The target was a DUF6624 domain-containing protein from Xanthomonas, possibly represented here by a single domain, and the starting design was a 76-residue minibinder. All structures and binding outcomes below were computed, and none was measured.

Target sequence: MDACPGAAKFIQAQISRQLAAAPPKAPVVTDEAKRHRLLEHEEEDQRLYEQLASGGVNPTTLKELQARNLRYLHKELGHAVSIPSIDEVGRDGLAALWLLIQHANGDIELQSKALKKFEPMVKSGEIDASKFALLSDRVLLASGKPQRFGSQLLSLTTGEPLDLGKV

Starting binder sequence: MNKKLEEIIREAGRFRVGGSTISGEDLISIIKEALEEVDPSSDELWQAVFDVLKKNGYKVDADLLNFVVDLVKQSR

Modelled complex:
């Protein structure tokens, strides 16, 4: 049918575990310049994405934004797709990076390498489990494979309260 | 359209992308319609996909547009 029920239950359990965890300590930011670049690109991306739905921007502008953001990601992360730690860029910088990678739909190699790096970060709590599930299923689908977590079939992509992420 | 991708989309049944819910059958139809309008390598691909989605009644946000454009590119 749509998704493996066991995988969906697994990811929901991880979301619940992360929500029940003690409040995270304030992040140490050792690379403020990188954090700032990530946040600036995220802000521009989100602003233009929101304007498409309202008719304030045309599709070509979003194509150009995607191309610009992809060039930024390659420059920032390199061929190896080096994901900075939460200590380097803060929780908000890392979340911004995830969003930019999520929106790099046309670069499956970049996204796949990022997913490999994100997976242990879910277990450590640095990356939200819902965000990992969304990106993972998007990349699998774009690769001609069935979803692993079923996140494209759940309301996880609609900005559910707090922790299910954006698509 | 790539037959393996088409089967995966059909077997998934429904997709929730951005603010939209789209059936696998409708998504396949939209991809095929876009492929009839433009070559996936065309500079006009994004506009064509946007127009096809609007014609078919979708409120097109950027997540839906990006998702469908990517699938059209992968379906050649």
């Amino acid at each position: 049918m749509d998704a493996c029920p066991g995988a969906a239950k697994f990811i929901q359990a991880q979301i619940s575990r992360q929500l029940a965890a003690a409040p995270p300590k304030a992040p140490v930011v050792t690379d403020e310049a990188k954090r700032h670049r990530l946040l600036e690109h995220e802000e521009e991306d989100q602003r233009l994405y929101e304007q498409l739905a309202s008719g304030g921007v045309n599709p070509t502008t979003l194509k150009e934004l995607q191309a610009r953001n992809l060039r930024y990601l390659h420059k920032e992360l390199g061929h190896a797709v080096s994901i900075p730690s939460i200590d380097e860029v803060g929780r908000d910088g890392l979340a911004a990076l995830w969003l930019l990678i999520q929106h790099a739909n046309g670069d499956i190699e970049l996204q796949s390498k990022a997913l490999k790096k994100f997976e242990p970060m879910v277990k450590s709590g640095e990356i939200d489990a819902s965000k990992f599930a969304l990106l993972s299923d998007r990349v699998l689908l774009a690769s001609g494979k069935p979803q692993r977590f079923g996140s494209q079939l759940l309301s996880l992509t609609t900005g559910e309260p707090l922790d299910l992420g954006k698509v | 359209m790539n037959k393996k991708l088409e089967e995966i989309i059909r077997e998934a049944g429904r997709f929730r992308v951005g603010g939209s819910t789209i059936s696998g059958e409708d998504l396949i139809s939209i991809i095929k319609e876009a492929l009839e309008e433009v070559d996936p390598s065309s500079d006009e691909l994004w506009q064509a996909v946007f127009d096809v989605l609007k014609k078919n009644g979708y409120k097109v946000d950027a997540d839906l547009l990006n998702f469908v454009v990517d699938l059209v590119k992968q379906s050649r």

The binder's third and fourth helices supplied most of the initial interface. From helix 3, Trp46 lay against target Pro59, Leu62, Lys63 and Gln66, Gln47 against Pro59, and Phe50 against Leu52 and Pro59. From helix 4, Leu65 shared that Leu52 and Pro59 patch, Ala62 met target Tyr49, and Asp70 met target Asn105. Binder Asp63 and Asn66 hydrogen-bonded to target His103 and Gln66, respectively, and binder Asp43 formed a salt bridge with target Lys63. Elsewhere, binder Ile8 rested on the target loop from Gly144 to Pro146, while binder Phe15 and Arg16 met target Gln152.

## Step 1: Ala12Ile

Ala12, in binder helix 1, only grazed target Leu153. The binder was altered by Ala12Ile, and its predicted grip on the target loosened. The variant had no reliable pose, so no new contacts could be assigned. A bulkier, β-branched side chain may have been hard to fit here. The starting design remained the current lead.

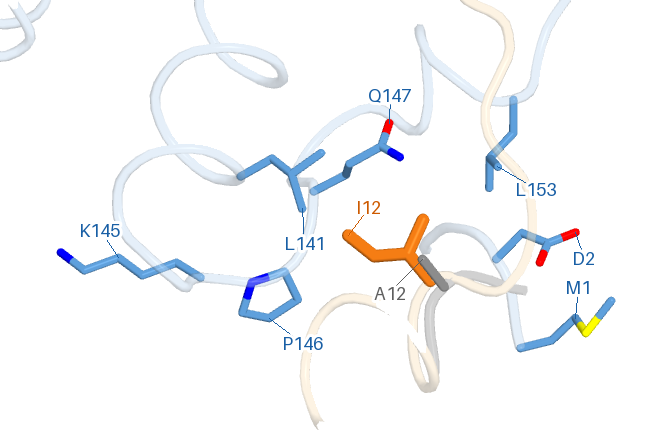
Ala12Ile, overlaid on the earlier pose near target Leu141, Lys145, Pro146 and Leu153, with the old side chain gray, the new one orange and target residues blue. Throughout, dashed lines are the polar contacts of just the one model drawn; some don't hold up in repeat predictions, and the text doesn't count them.

## Step 2: Asp63His

Asp63, in binder helix 4, hydrogen-bonded to target His103. Once Asp63His was introduced, the modelled interaction strengthened. His63 gave up that bond and packed against target Tyr49. An imidazole ring offers a tyrosine a flat surface that a carboxylate cannot match, which probably outweighed the lost bond. This variant became the current lead.

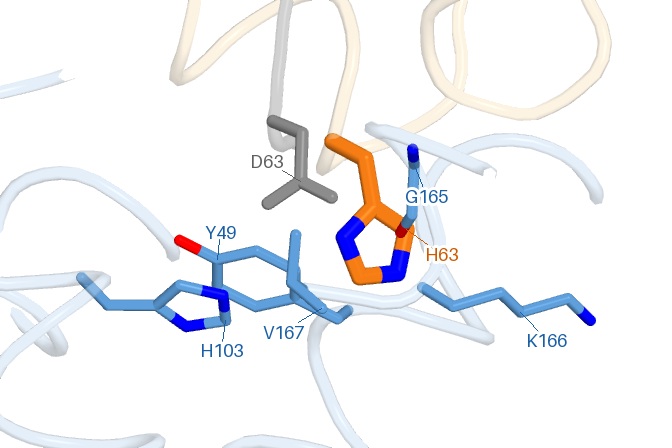
Asp63His with target Tyr49, His103 and Gly165 to Val167.

## Step 3: Asp70His

Further along binder helix 4, Asp70 sat against target Asn105. Predicted binding by the Asp70His variant trailed that of the current lead. The histidine kept the Asn105 contact and also reached target Ala142. The extra reach may have been a poor exchange for a compact, negatively charged group near target Arg138. Asp70 was retained.

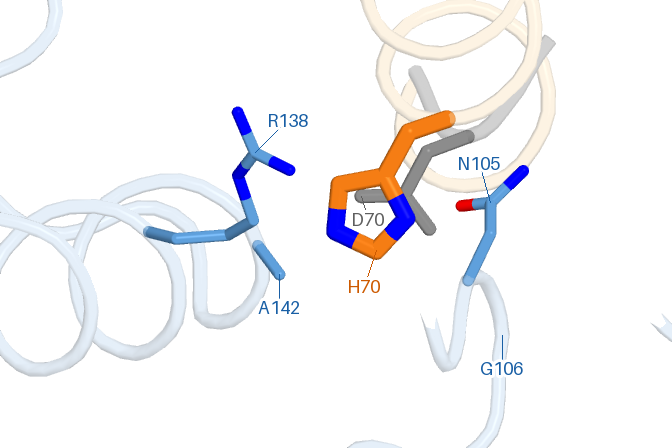
Asp70His with target Asn105, Gly106, Arg138 and Ala142.

## Step 4: Asp43Thr

Asp43, in the binder loop before helix 3, made only marginal contact with target Lys63 in the current lead. With Asp43Thr in place, expected binding fell sharply, and the complex could not be modelled with confidence. So light a contact hardly explained the drop. Aspartate may have helped by complementing the lysine's charge or by stabilizing the start of its own helix. The mutation was dropped.

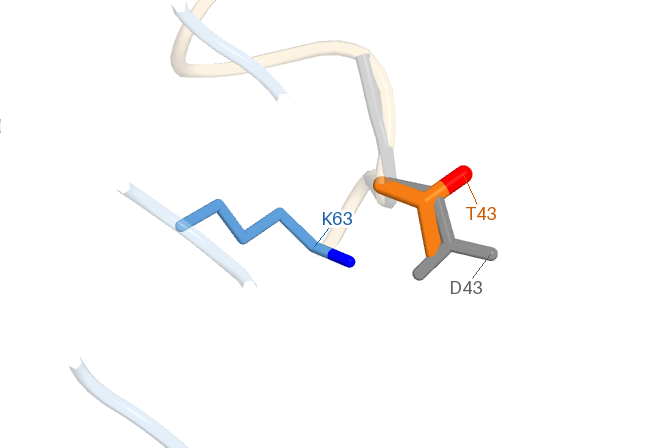
Asp43Thr, overlaid on the earlier pose beside target Lys63.

## Step 5: Arg16Tyr

Arg16, on the binder's first strand, brushed target Ser155, Leu156 and Pro161 in the current lead. The Arg16Tyr mutation left the binder with a much looser predicted grip. No dependable placement on the target emerged. A rigid, neutral ring may have been unable to replace a flexible, positive side chain, though the faint original contacts left the cause open. Arg16 stayed.

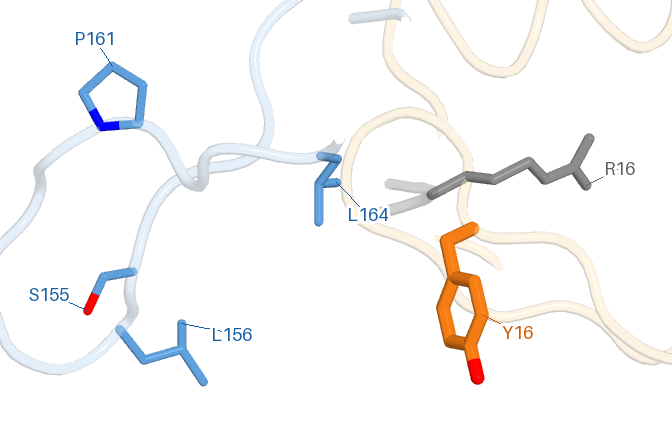
Arg16Tyr with target Ser155, Leu156, Pro161 and Leu164.

## Step 6: Gln74Phe

Gln74, near the end of binder helix 4, rested on target Ala142. Once Gln74Phe was introduced, the computed interaction weakened. Phenylalanine reached no new partner beyond Ala142. Further away, binder Phe50 and Leu65 lost target Leu52, while binder Ala62 and Leu65 picked up target Leu62. The ring may have nudged the binder out of its preferred seating, and the mutation was not kept.

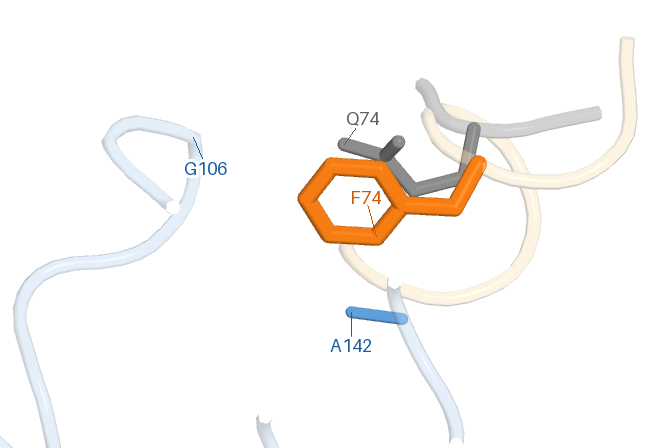
Gln74Phe with target Gly106 and Ala142.

## Step 7: Arg14Phe

Arg14, on the binder's first strand, was in glancing contact with target Gln152 and Leu153. Modelled binding by the Arg14Phe variant fell short of the current lead's. Phe14 nevertheless packed against target Leu154 and formed a backbone-to-backbone hydrogen bond with it. These apparently useful contacts did not account for the result. The current lead kept its arginine.

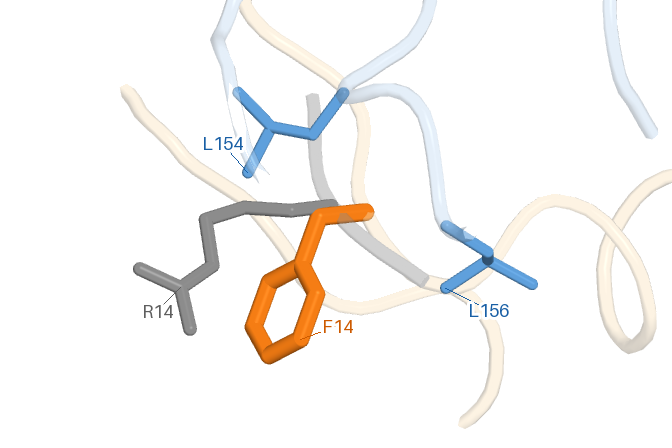
Arg14Phe with target Leu154 and Leu156.

## Step 8: Trp46Tyr

Trp46, in binder helix 3, covered target Pro59, Leu62, Lys63 and Gln66. With Trp46Tyr in place, predicted binding fell. Tyrosine held the first three but missed Gln66. Binder Phe50, Ala62 and Leu65 all lost target Leu52, although the latter two gained target Leu62 and binder Asp43 gained a backbone hydrogen bond with target Lys63. A single ring probably could not span the helical surface as the larger indole had. Tryptophan was retained.

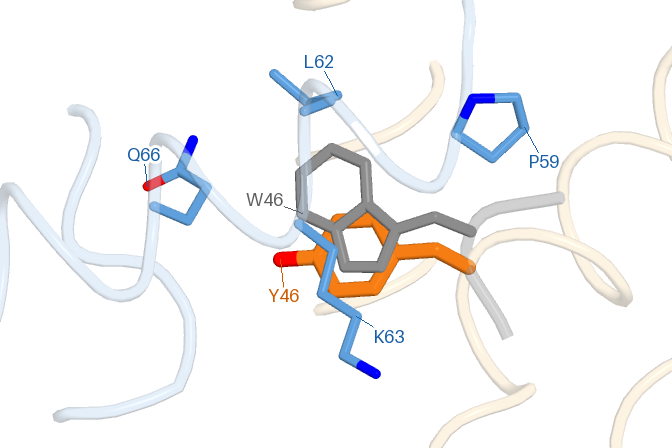
Trp46Tyr with target Pro59, Leu62, Lys63 and Gln66.

## Step 9: Asp61Ser

Asp61, in the binder loop leading into helix 4, skimmed target Leu52 and Ala53. The binder was altered by Asp61Ser, and its computed grip slackened. Serine made no lasting contact with the target. Backbone hydrogen bonds appeared from binder Gly18 and Gly19 to target Asp163, and from binder Asp43 to target Lys63, but binder Phe50 and Leu65 again lost target Leu52. Aspartate may have helped position the helix over that leucine. The current lead was unchanged.

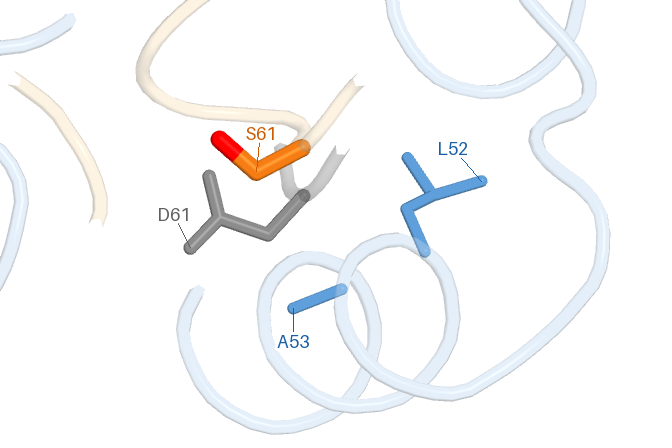
Asp61Ser with target Leu52 and Ala53.

## Step 10: His63Met

Binder His63, carried forward from step 2, lay against target Tyr49. Once His63Met was introduced, the predicted interaction weakened greatly, and the variant found no convincing pose. Both aspartate and histidine had supported a docked complex, so the site seemed to need a side chain capable of good hydrogen bonds, preferably with a ring. Flexible, nonpolar methionine offered neither. His63 stayed.

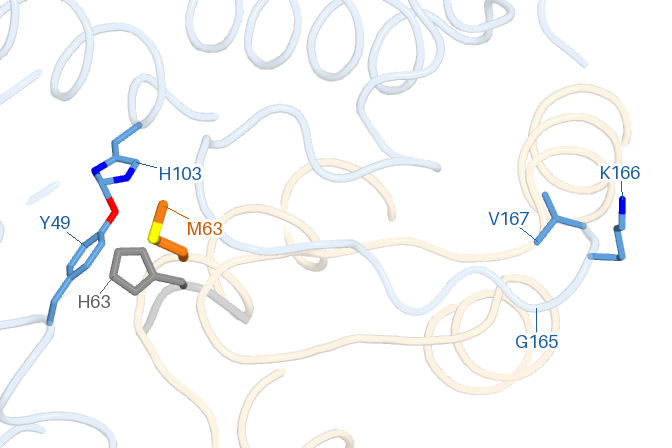
His63Met with target Tyr49, His103 and Gly165 to Val167.

## Step 11: Leu65Gln

Leu65, in binder helix 4, packed against target Leu52 and Pro59. Expected binding by the Leu65Gln variant lagged far behind that of the current lead. Its position on the target was too uncertain to read contacts from. Glutamine would have put a polar amide into a hydrophobic cluster, probably shedding water without finding hydrogen-bond partners in return. The mutation was discarded.

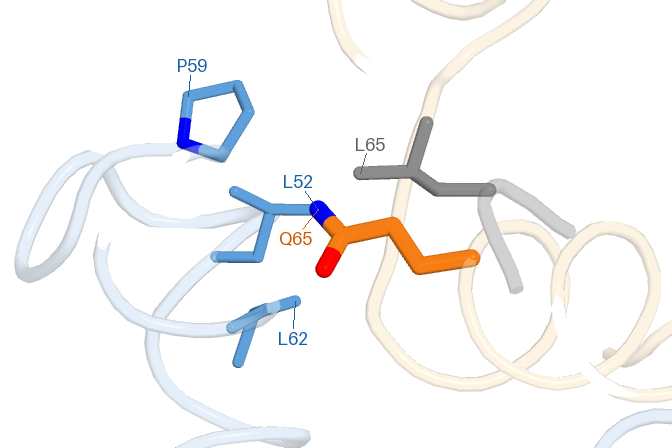
Leu65Gln, overlaid on the earlier pose near target Leu52, Pro59 and Leu62.

## Step 12: Ile8Val

Ile8, in binder helix 1, leaned on target loop residues Gly144, Lys145 and Pro146. With Ile8Val in place, predicted binding rose markedly. Valine kept Lys145 but exchanged the other two for target Leu141, and binder Asp70 gained a hydrogen bond to the backbone of target Gly106. Removing one carbon may have let the binder settle closer, bringing a hydrophobic side chain onto the leucine. The Ile8Val/Asp63His design became the current lead.

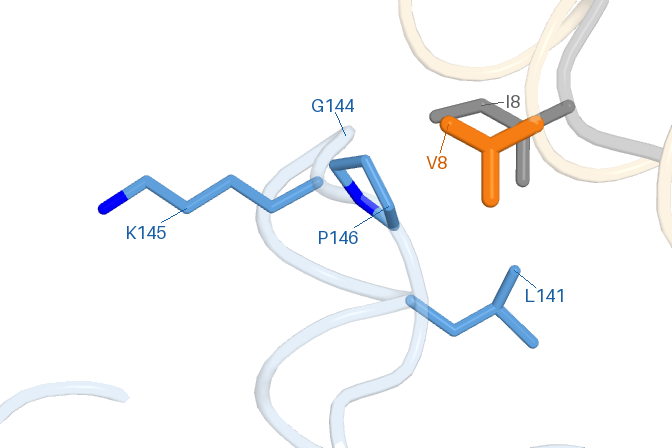
Ile8Val with target Leu141, Gly144, Lys145 and Pro146.

## Step 13: Gly18Ser

Gly18, in a binder loop, lightly touched target Asp163 and Gly165. The Gly18Ser mutation loosened the binder's modelled grip. Ser18 formed a backbone hydrogen bond with Asp163. Binder Asn66 traded a hydrogen bond to target Asn105 for simple packing, and target Arg138 gained a backbone hydrogen bond with Asn66 and a salt bridge with binder Asp70. These changes gave no clear cause, though the loop may have needed glycine's backbone freedom. Gly18 was kept.

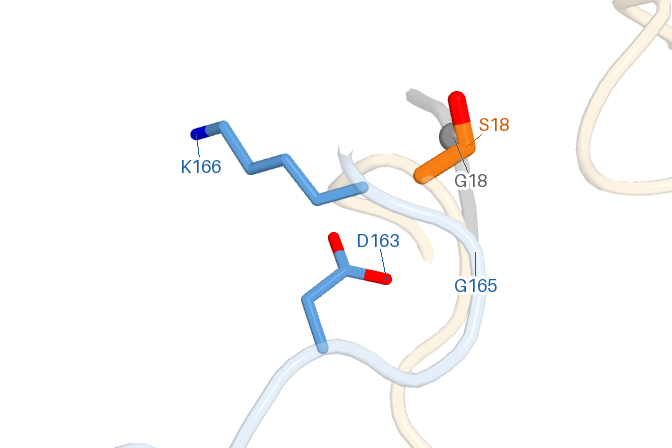
Gly18Ser with target Asp163, Gly165 and Lys166.

## Step 14: Trp46Tyr

In the Val8-containing lead, binder Trp46 still covered target Pro59, Leu62, Lys63 and Gln66. Once Trp46Tyr was introduced on this background, the computed interaction weakened greatly. Tyrosine again missed Gln66, and binder Phe50 again lost target Leu52. Binder Leu5 and Arg16 also lost target Leu141 and Pro161, respectively. New contacts from binder Phe50 and Val60 to target Val57, and a backbone bond between binder Asp43 and target Lys63, did not compensate. The distant losses suggested that the indole helped seat the whole binder, and Trp46 stayed.

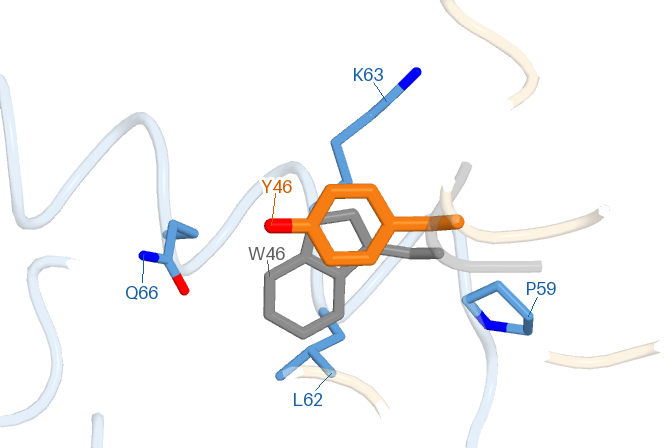
Trp46Tyr with target Pro59, Leu62, Lys63 and Gln66.

## Step 15: Asp70Phe

Binder Asp70 now both touched target Asn105 and hydrogen-bonded to the backbone of target Gly106. Predicted binding by the Asp70Phe variant was far below that of the current lead. Phenylalanine packed against target Asn105, Arg138 and Ala142 but could not make the hydrogen bond. Binder Phe15 lost target Leu141, and binder Phe67 lost target Arg138. As with histidine, a ring here seemed a poor substitute for a small carboxylate, and it may have displaced its neighbors. The mutation was dropped.

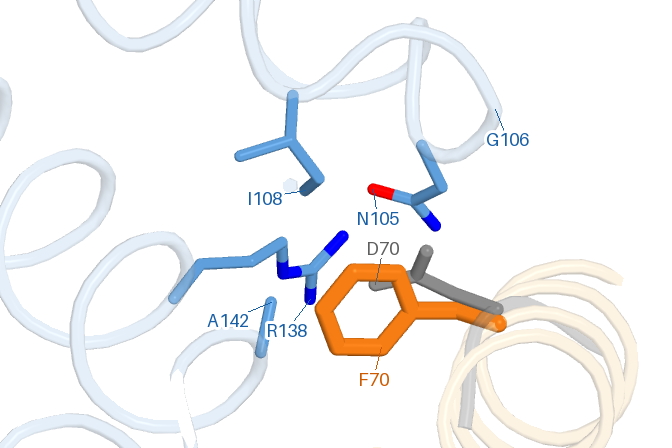
Asp70Phe with target Asn105, Gly106, Ile108, Arg138 and Ala142.

## The final design

The best design overall was Ile8Val/Asp63His, which had a confidently modelled interface and was predicted to bind far better than the starting design.

Final binder sequence: MNKKLEEVIREAGRFRVGGSTISGEDLISIIKEALEEVDPSSDELWQAVFDVLKKNGYKVDAHLLNFVVDLVKQSR

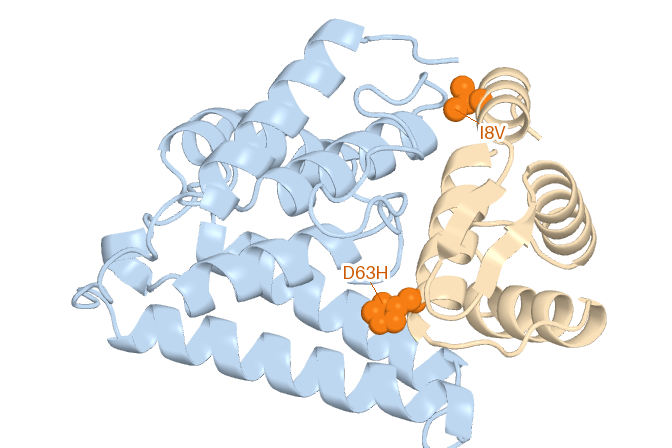
The whole final complex, with the target pale blue, the binder pale orange and the side chains that differ from the start shown as orange spheres.

## What this target wanted

The predictions favored hydrophobic coverage of two patches. Around target Leu52, Pro59 and Leu62, that meant a broad tryptophan at binder position 46 and a nonpolar leucine at 65, accompanied by Phe50. At target Leu141, it meant a compact valine at binder position 8, alongside Leu5, Phe15, Phe67 and Leu71.

Between these patches, the predictions favored polar side chains. Histidine suited binder position 63, where it ultimately packed against target Tyr49, Gly165 and Val167 and hydrogen-bonded to the Gly165 backbone. Aspartate suited position 70, beside target Asn105 and Gly106. Binder Asn66, which was never varied, hydrogen-bonded to target Tyr49, Asn105 and Arg138.

The models argued against a smaller ring at binder position 46, glutamine at 65, methionine at 63, added bulk at 12, and the aromatic replacements tried at 14, 16, 70 and 74. They also favored keeping Gly18, Asp43 and Asp61, despite their slight contacts. New contacts alone did not ensure better predicted binding, particularly when the binder lost its hold on target Leu52 or Leu141.